Designing a nanobody against an ArsR family regulator

How can a binder grip helices covered in charges of both signs? This site, on an ArsR family transcriptional regulator from Actinomycetes, mixes arginines and acidic residues with a few small or hydrophobic ones, and any polar group stripped of water needs a new partner.

Target: MDESHLLAVVNARHLVDDLQTIRRGWESKITARRNSAVHRVADLLIKHPVINAQLVSDQLHIAIGNVYRYLDPLVEARIIVELTDQGRNRAWRSPEVLSALDAFTERAGRRALFA

Starting nanobody: EVQLVESGGGLVQPGGSLRLSCAASGGTISDFSVGWFRQAPGKEREFVAAITPRIDFTAYADSVKGRFTISADNSKNTAYLQMNSLKPEDTAVYYCAKGASDDSDDWGQGTLVTVSS

This is the structural model for those sequences.
């Protein structure tokens, strides 16, 4: 394994650690009951930091009419922020997950650029 | 492999303050998350706080929120846990670890904090 492969592995481990830290931090911010689907939406955000109601419905097998109830606590906790858009194309993003991905990409891109 | 060394533990009165340090070597602290955990005698190790320095993200257990503050100083490659309004319940061996997971591969040796009259 050459140096560039080792650095890629180290950078990937850092991203995983960061995502785990973010998910743990959300536990103290979410006010919903332990068995609420709100927690499953939070888990989904780690993999899909930009979501809409259809994605949540499809991934979690939740009736689409119920999805908004599970997004509300996450908006209140500022875990997600709604994107500015028309009412029909509502989407939400996780600023913290996106920031972790940006930091990972910056490290990976910087090494590729200078290697 | 990251090496982590805790320091700053000691005996303190209830209501007092203490600052713990977690010095890192073998890696740059701004590149990974640092977690603090504690273990009281006869109890399971529990999460206290974590920081992801490059995105300025912090997390706290409910039992310490508002009393403890985690931070990092990149120039010293060190994370800090400022512990204020200490209670006897905070008595424990405090560990820092890479990441915020209970099953981290990289742990410090621990530093003892005793809060008693």
């Amino acid at each position: 394994m050459d140096e560039s492969h080792l650095l890629a592995v180290v950078n990937a481990r850092h991203l995983v650690d960061d995502l785990q830290t973010i998910r743990r931090g959300w536990e103290s911010k979410i006010t919903a009951r332990r068995n609420s689907a709100v927690h499953r939406v939070a888990d989904l955000l780690i993999k899909h930091p930009v979501i809409n109601a259809q994605l949540v419905s499809d991934q979690l097998h939740i009736a689409i009419g119920n999805v908004y109830r599970y997004l509300d606590p996450l908006v209140e906790a500022r875990i997600i922020v709604e994107l500015t858009d028309q009412g029909r194309n509502r989407a939400w993003r996780s600023p913290e997950v996106l920031s972790a991905l940006d930091a990972f990409t910056e490290r990976a891109g910087r090494r590729a650029l200078f290697a | 492999e990251v090496q982590l060394v805790e320091s700053g533990g000691g005996l303190v009165q209830p209501g007092g303050s203490l600052r713990l340090s977690c010095a890192a070597s073998g890696g740059t602290i701004s590149d990974f998350s640092v977690g603090w955990f504690r273990q009281a005698p006869g109890k399971e190790r529990e999460f206290v706080a974590a920081i992801t320095p490059r995105i300025d993200f912090t997390a706290y257990a409910d039992s310490v929120k508002g009393r403890f503050t985690i931070s990092a100083d990149n120039s010293k490659n060190t994370a800090y846990l400022q512990m204020n309004s200490l209670k006897p319940e905070d008595t424990a061996v405090y560990y820092c670890a890479k990441g915020a997971s209970d099953d981290s591969d990289d742990w410090g040796q621990g530093t003892l904090v005793t809060v008693s009259s």

Every structure described here, like every gain or loss, is a computational estimate rather than a measurement. Numbering is sequential along each chain, with no antibody scheme. Each variant is made from the best design so far, the incumbent, and compared with it.

1. Problem: What does D31Y+F32L+F57W do across CDR1 and CDR2? Solution: Predicted binding is reduced. Binder D31 and F32 originally meet target H14, while F57 covers target T21, I22, G25 and E96. The variant cannot be placed reliably, and no single mutation can be blamed.

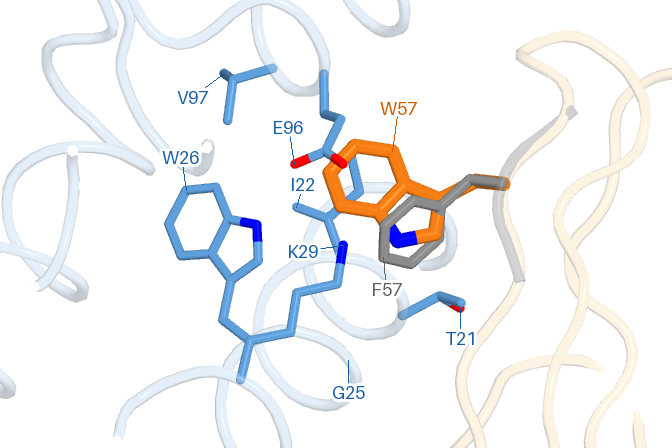
F57W is overlaid on the earlier pose near target I22 and E96, with the old side chain gray, the new orange and target residues blue. Dashes in these pictures mark polar contacts in a single prediction; the description keeps to bonds found in a majority of the models.

2. Problem: How does F57S fare alone? Solution: It ranks lower, with no dependable binding geometry. Serine cannot cover the surface that phenylalanine does, and the starting design probably relies on that packing.

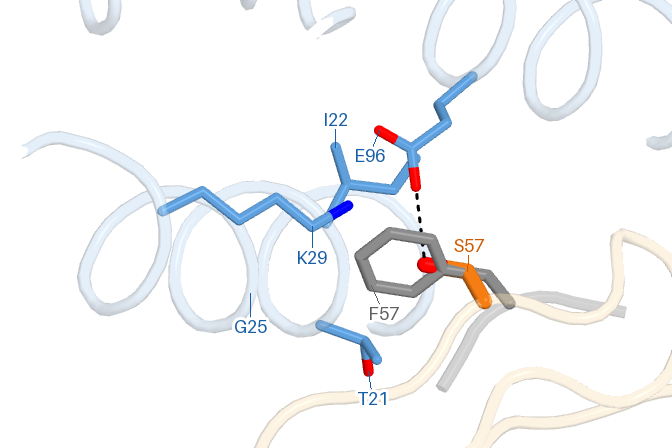
F57S is shown with target T21, I22, G25 and E96.

3. Problem: What follows from S33N+T52V+A59L? Solution: The modelled interaction gets weaker and its geometry uncertain. In the incumbent, S33 hydrogen-bonds to target D18 and T21, T52 rests against target D18, and A59 grazes the same helix. Disturbed hydrogen bonds or crowding could be responsible.

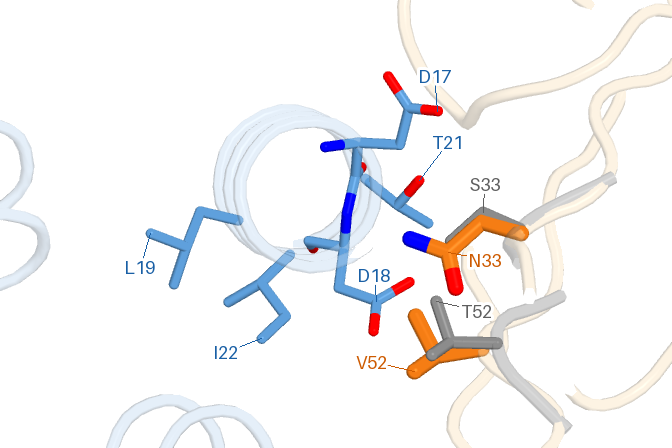
S33N+T52V is overlaid on the earlier pose near target D18 and T21.

4. Problem: Where does T52I+D56G, in CDR2, rank? Solution: Far higher, and it becomes the incumbent. Binder T52 packs only against target D18, whereas I52 also reaches target T21 and I22. Binder D31 gains contact with target R107. Isoleucine plausibly suits this partly nonpolar spot. Position 56 makes no lasting contact before or after, but glycine could help the loop bend, so the credit cannot be assigned.

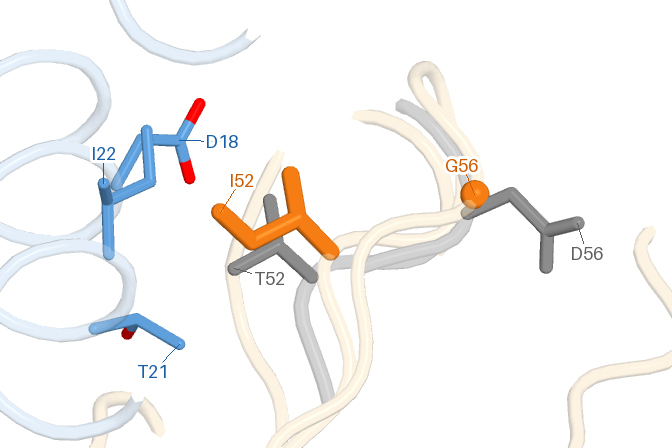
T52I+D56G is shown with target D18, T21 and I22.

5. Problem: What is the effect of D31Y+I52W+R54E? Solution: Predicted binding is greatly reduced, and no reliable complex emerges. Tryptophan may be too bulky for the space I52 fills. The binder also gives up the salt bridge from R54 to target E106, though the effects cannot be separated.

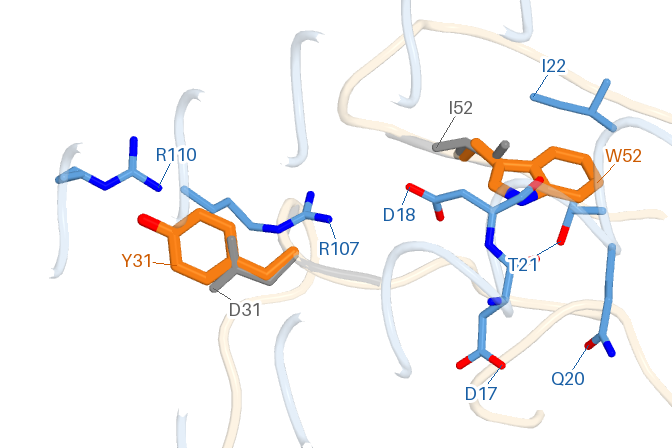
D31Y+I52W is overlaid on the earlier pose near target D18, I22 and R107.

6. Problem: How does CDR3 respond to G99L? Solution: The variant ranks far lower and has no trustworthy placement. Binder G99 only brushes target D17, but leucine may need room or a backbone shape that this loop cannot offer.

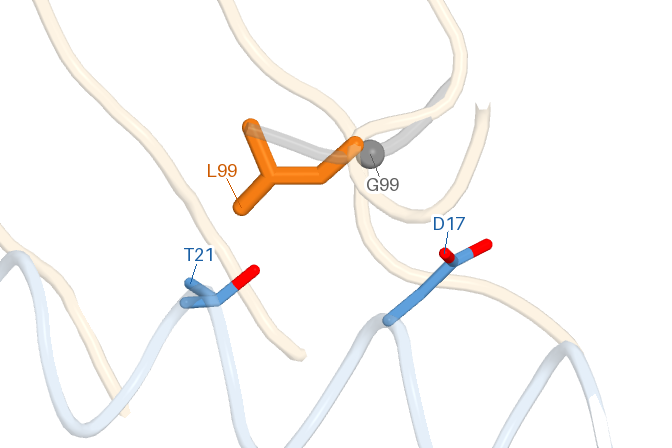
G99L is overlaid on the earlier pose near target D17 and T21.

7. Problem: What does R54K+S101A do? Solution: The modelled interaction gets much weaker, leaving the pose unresolved. Binder R54 lies against target A103 and pairs with target E106, while S101 skims target R24. Lysine keeps the charge and alanine removes little contact, so the contacts do not explain so large a loss.

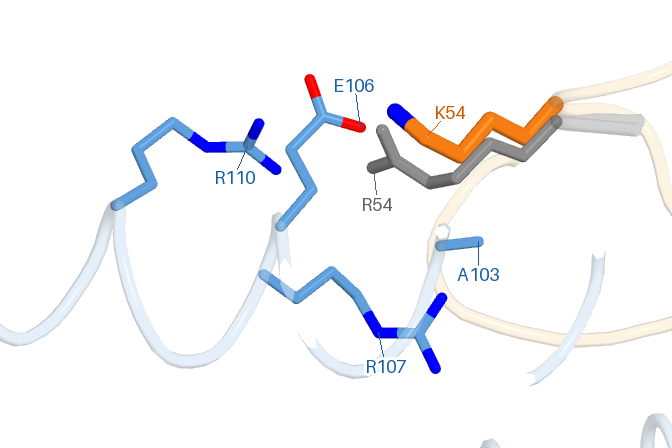
R54K is overlaid on the earlier pose near target A103, E106 and R107.

8. Problem: How does the CDR3 mutation A100P fare? Solution: Predicted binding is improved, and the mutation is carried forward. Proline keeps alanine's contact with target T21 and its backbone hydrogen bond to target R24, and adds packing against target D17 and Q20. Its ring probably supplies extra surface while steadying the loop.

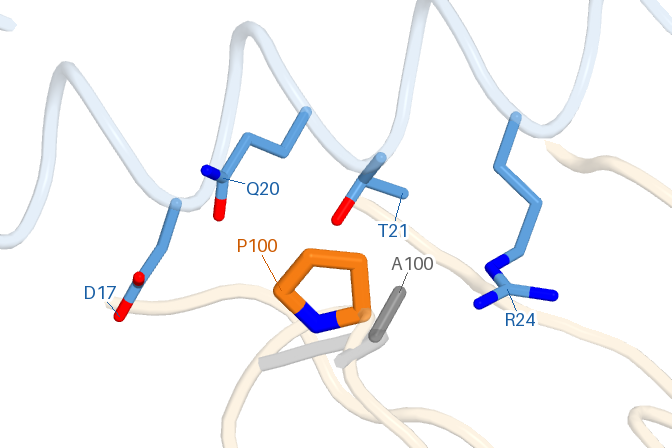
A100P is shown with target D17, Q20, T21 and R24.

9. Problem: What happens with G99T? Solution: It ranks far lower, without a credible pose. Binder G99 lightly touches target D17 and T21. Threonine's hydroxyl might suit these neighbours, but its branched side chain probably fits the loop poorly.

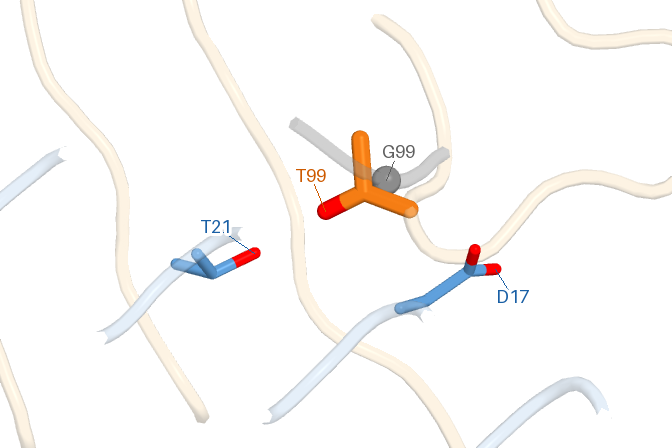
G99T is overlaid on the earlier pose near target D17 and T21.

10. Problem: What comes of S33M+I55F? Solution: Predicted binding falls steeply, and the placement becomes uncertain. Methionine cannot replace the hydrogen bond from binder S33 to target T21, and phenylalanine adds bulk where I55 meets target S99. Either could account for the loss.

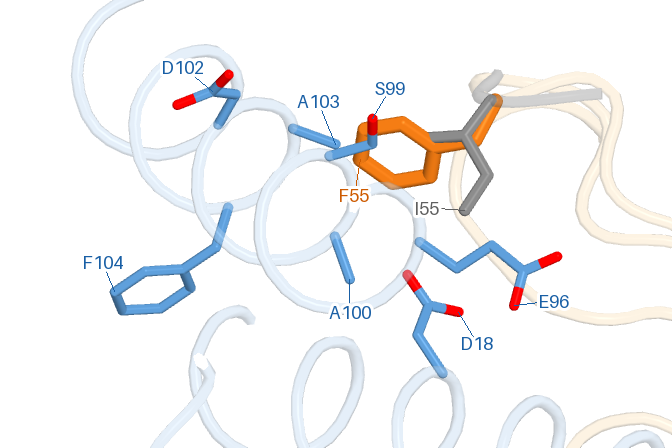
I55F is overlaid on the earlier pose near target S99, A100 and A103.

11. Problem: Where does R54S+F57S+P100S rank? Solution: Higher, making it the new incumbent. Binder S54 loses the salt bridge to target E106 but removes a positive charge near target R107 and R110. S57 trades broad packing for a hydrogen bond to target E96. S100 packs less widely than proline but hydrogen-bonds to target T21, and binder A59 now meets target R24. Relief of repulsion may contribute. F57S ranks lower alone in variant 2, so either its context matters or its companions outweigh it.

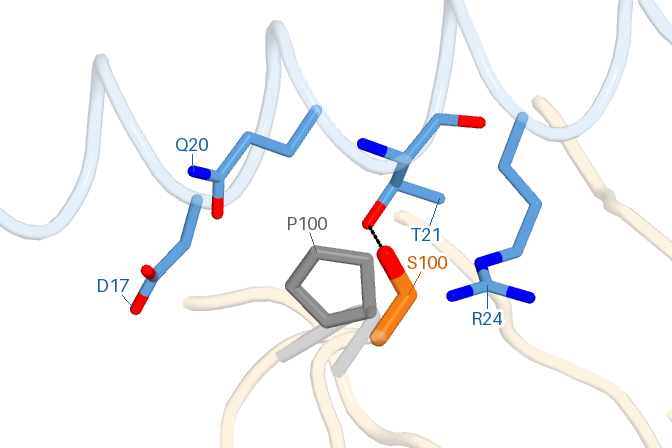
P100S is shown with target D17, Q20, T21 and R24.

12. Problem: What does A59S do in CDR2? Solution: The modelled interaction gets much weaker. Alanine packs against target R24, whereas serine merely grazes target T21 and G25. Packing also disappears between binder F32 and target H14, and between binder S100 and target T21, suggesting that one added hydroxyl shifts the wider interface.

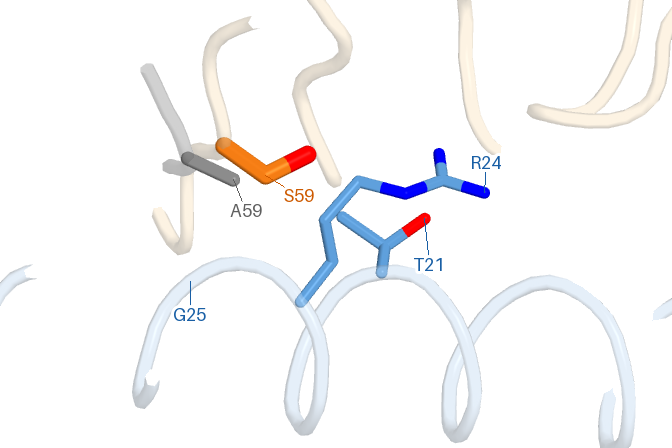
A59S is shown with target T21, R24 and G25.

13. Problem: How does G99A compare? Solution: It ranks lower. Alanine itself hardly meets the target, but its neighbour S100 loses its contacts with target T21 and R24 and engages target D17 instead. Even a methyl group appears to displace CDR3, consistent with the heavier losses for leucine and threonine.

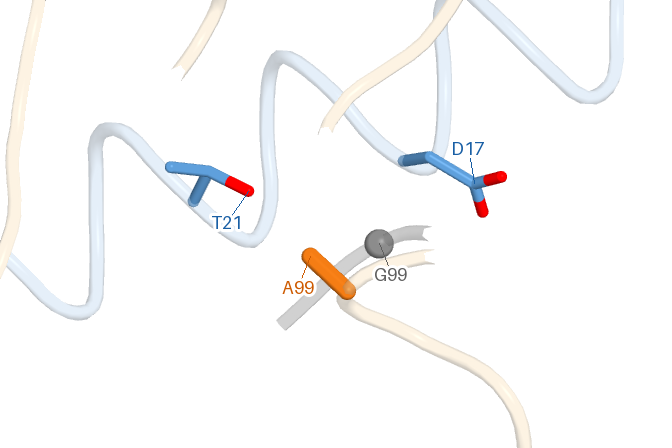
G99A is shown with target D17 and T21.

14. Problem: What follows from A50Q in CDR2? Solution: Predicted binding is sharply reduced, with no convincing pose. Binder A50 only just reaches target T21, and a long polar side chain probably lacks room there.

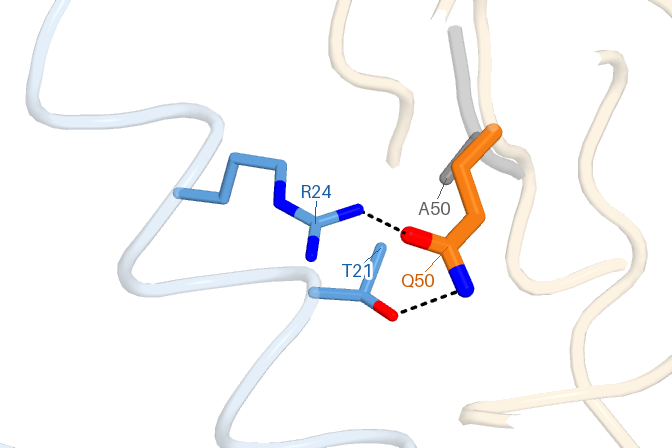
A50Q is shown with target T21 and R24.

15. Problem: How does I55P+S100Q fare? Solution: It ranks far lower and cannot be positioned with confidence. Binder I55 rests on target S99 and A100, and binder S100 hydrogen-bonds to target T21 and R24. Proline may distort CDR2, glutamine may crowd the helix, or both.

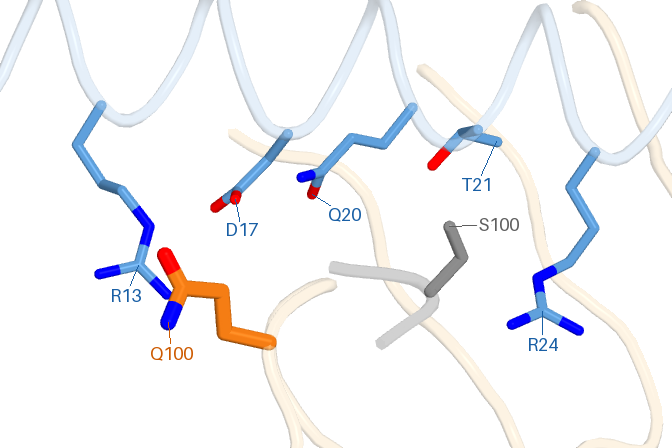
S100Q is overlaid on the earlier pose near target Q20, T21 and R24.

16. Problem: What is the effect of D31N+I55L? Solution: The modelled interaction gets weaker. Leucine retains the packing against target S99 and A100. Asparagine keeps the contacts with target H14 and R107 but, being neutral, loses the salt bridge to target R110. That is the likeliest cause, although it is not isolated.

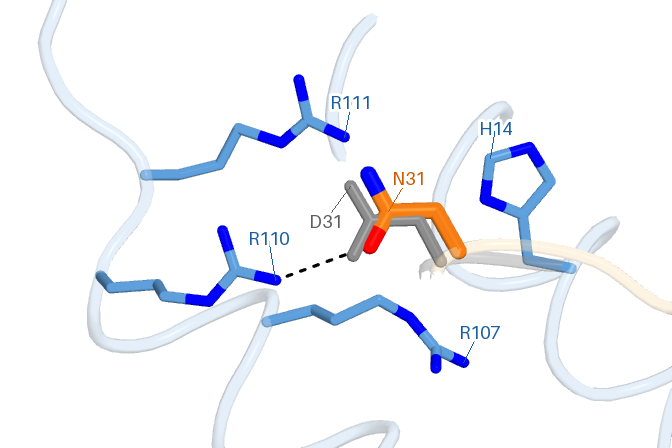
D31N is shown with target H14, R107 and R110.

17. Problem: What does S100P do? Solution: Predicted binding is improved, giving a new incumbent. Proline gives up serine's hydrogen bond to target T21, regains packing against target D17 and Q20, and keeps the backbone bond to target R24. Binder K98 also settles against target H14. The ring seems worth more than the hydroxyl, so variant 11 probably gains despite P100S.

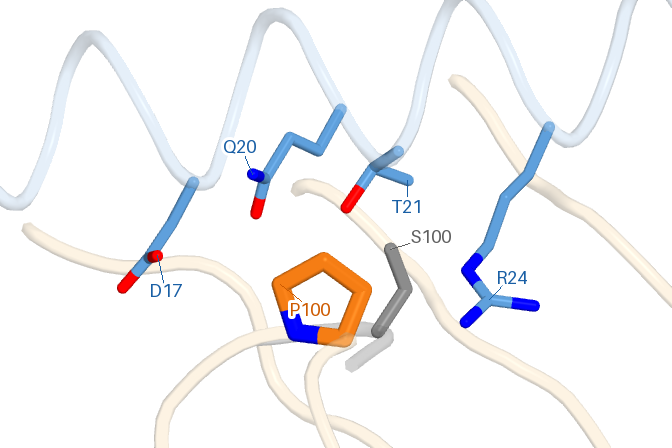
S100P is shown with target D17, Q20, T21 and R24.

18. Problem: Where does S54R+S57N+S101A rank? Solution: Far lower. Binder R54 recovers its contacts with target A103 and E106 but again sits near target R107 and R110, and binder K98 stops packing against target H14. N57 still hydrogen-bonds to target E96, and position 101 still skims target Q20. Repulsion is a plausible cause, but S101A, shared with variant 7, may also matter.

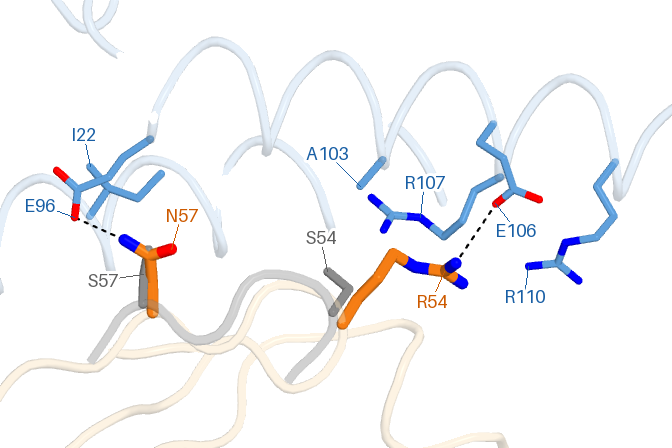
S54R+S57N is shown with target E96, E106, R107 and R110.

The best design is variant 17, which carries T52I+R54S+D56G+F57S+A100P. It ranks far higher than the start, and its interface is confidently predicted.

Final nanobody: EVQLVESGGGLVQPGGSLRLSCAASGGTISDFSVGWFRQAPGKEREFVAAIIPSIGSTAYADSVKGRFTISADNSKNTAYLQMNSLKPEDTAVYYCAKGPSDDSDDWGQGTLVTVSS

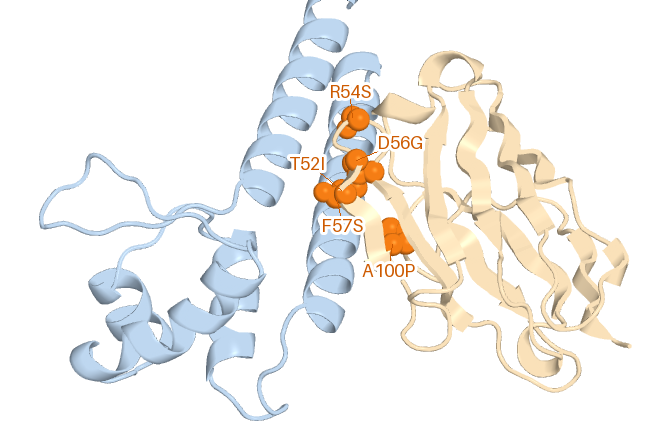
The final complex shows the target in pale blue, the binder in pale orange and side chains that differ from the start as orange spheres.

The predictions favor compact nonpolar side chains against the target helix running from D17 to R24: isoleucine at binder position 52, alanine at 59 and proline at 100. Single mutations support the last two, while I52 arrives together with G56. Binder F32, F47 and I55 extend the packing to target H14, R24 and S99, respectively.

Around this core, the models favor matched polar groups: an acidic binder residue 31 facing target R110, serine at 33 for target D18 and T21, and, in the final context, serine at 57 for target E96. A small neutral residue at binder position 54 appears to suit the nearby arginines, although it is never tested alone.

The clearest things to avoid in the binder, by these predictions, are replacing G99, putting a long side chain such as glutamine at 50, and adding a hydroxyl at 59. A small residue that scarcely touches the target may still need to stay small.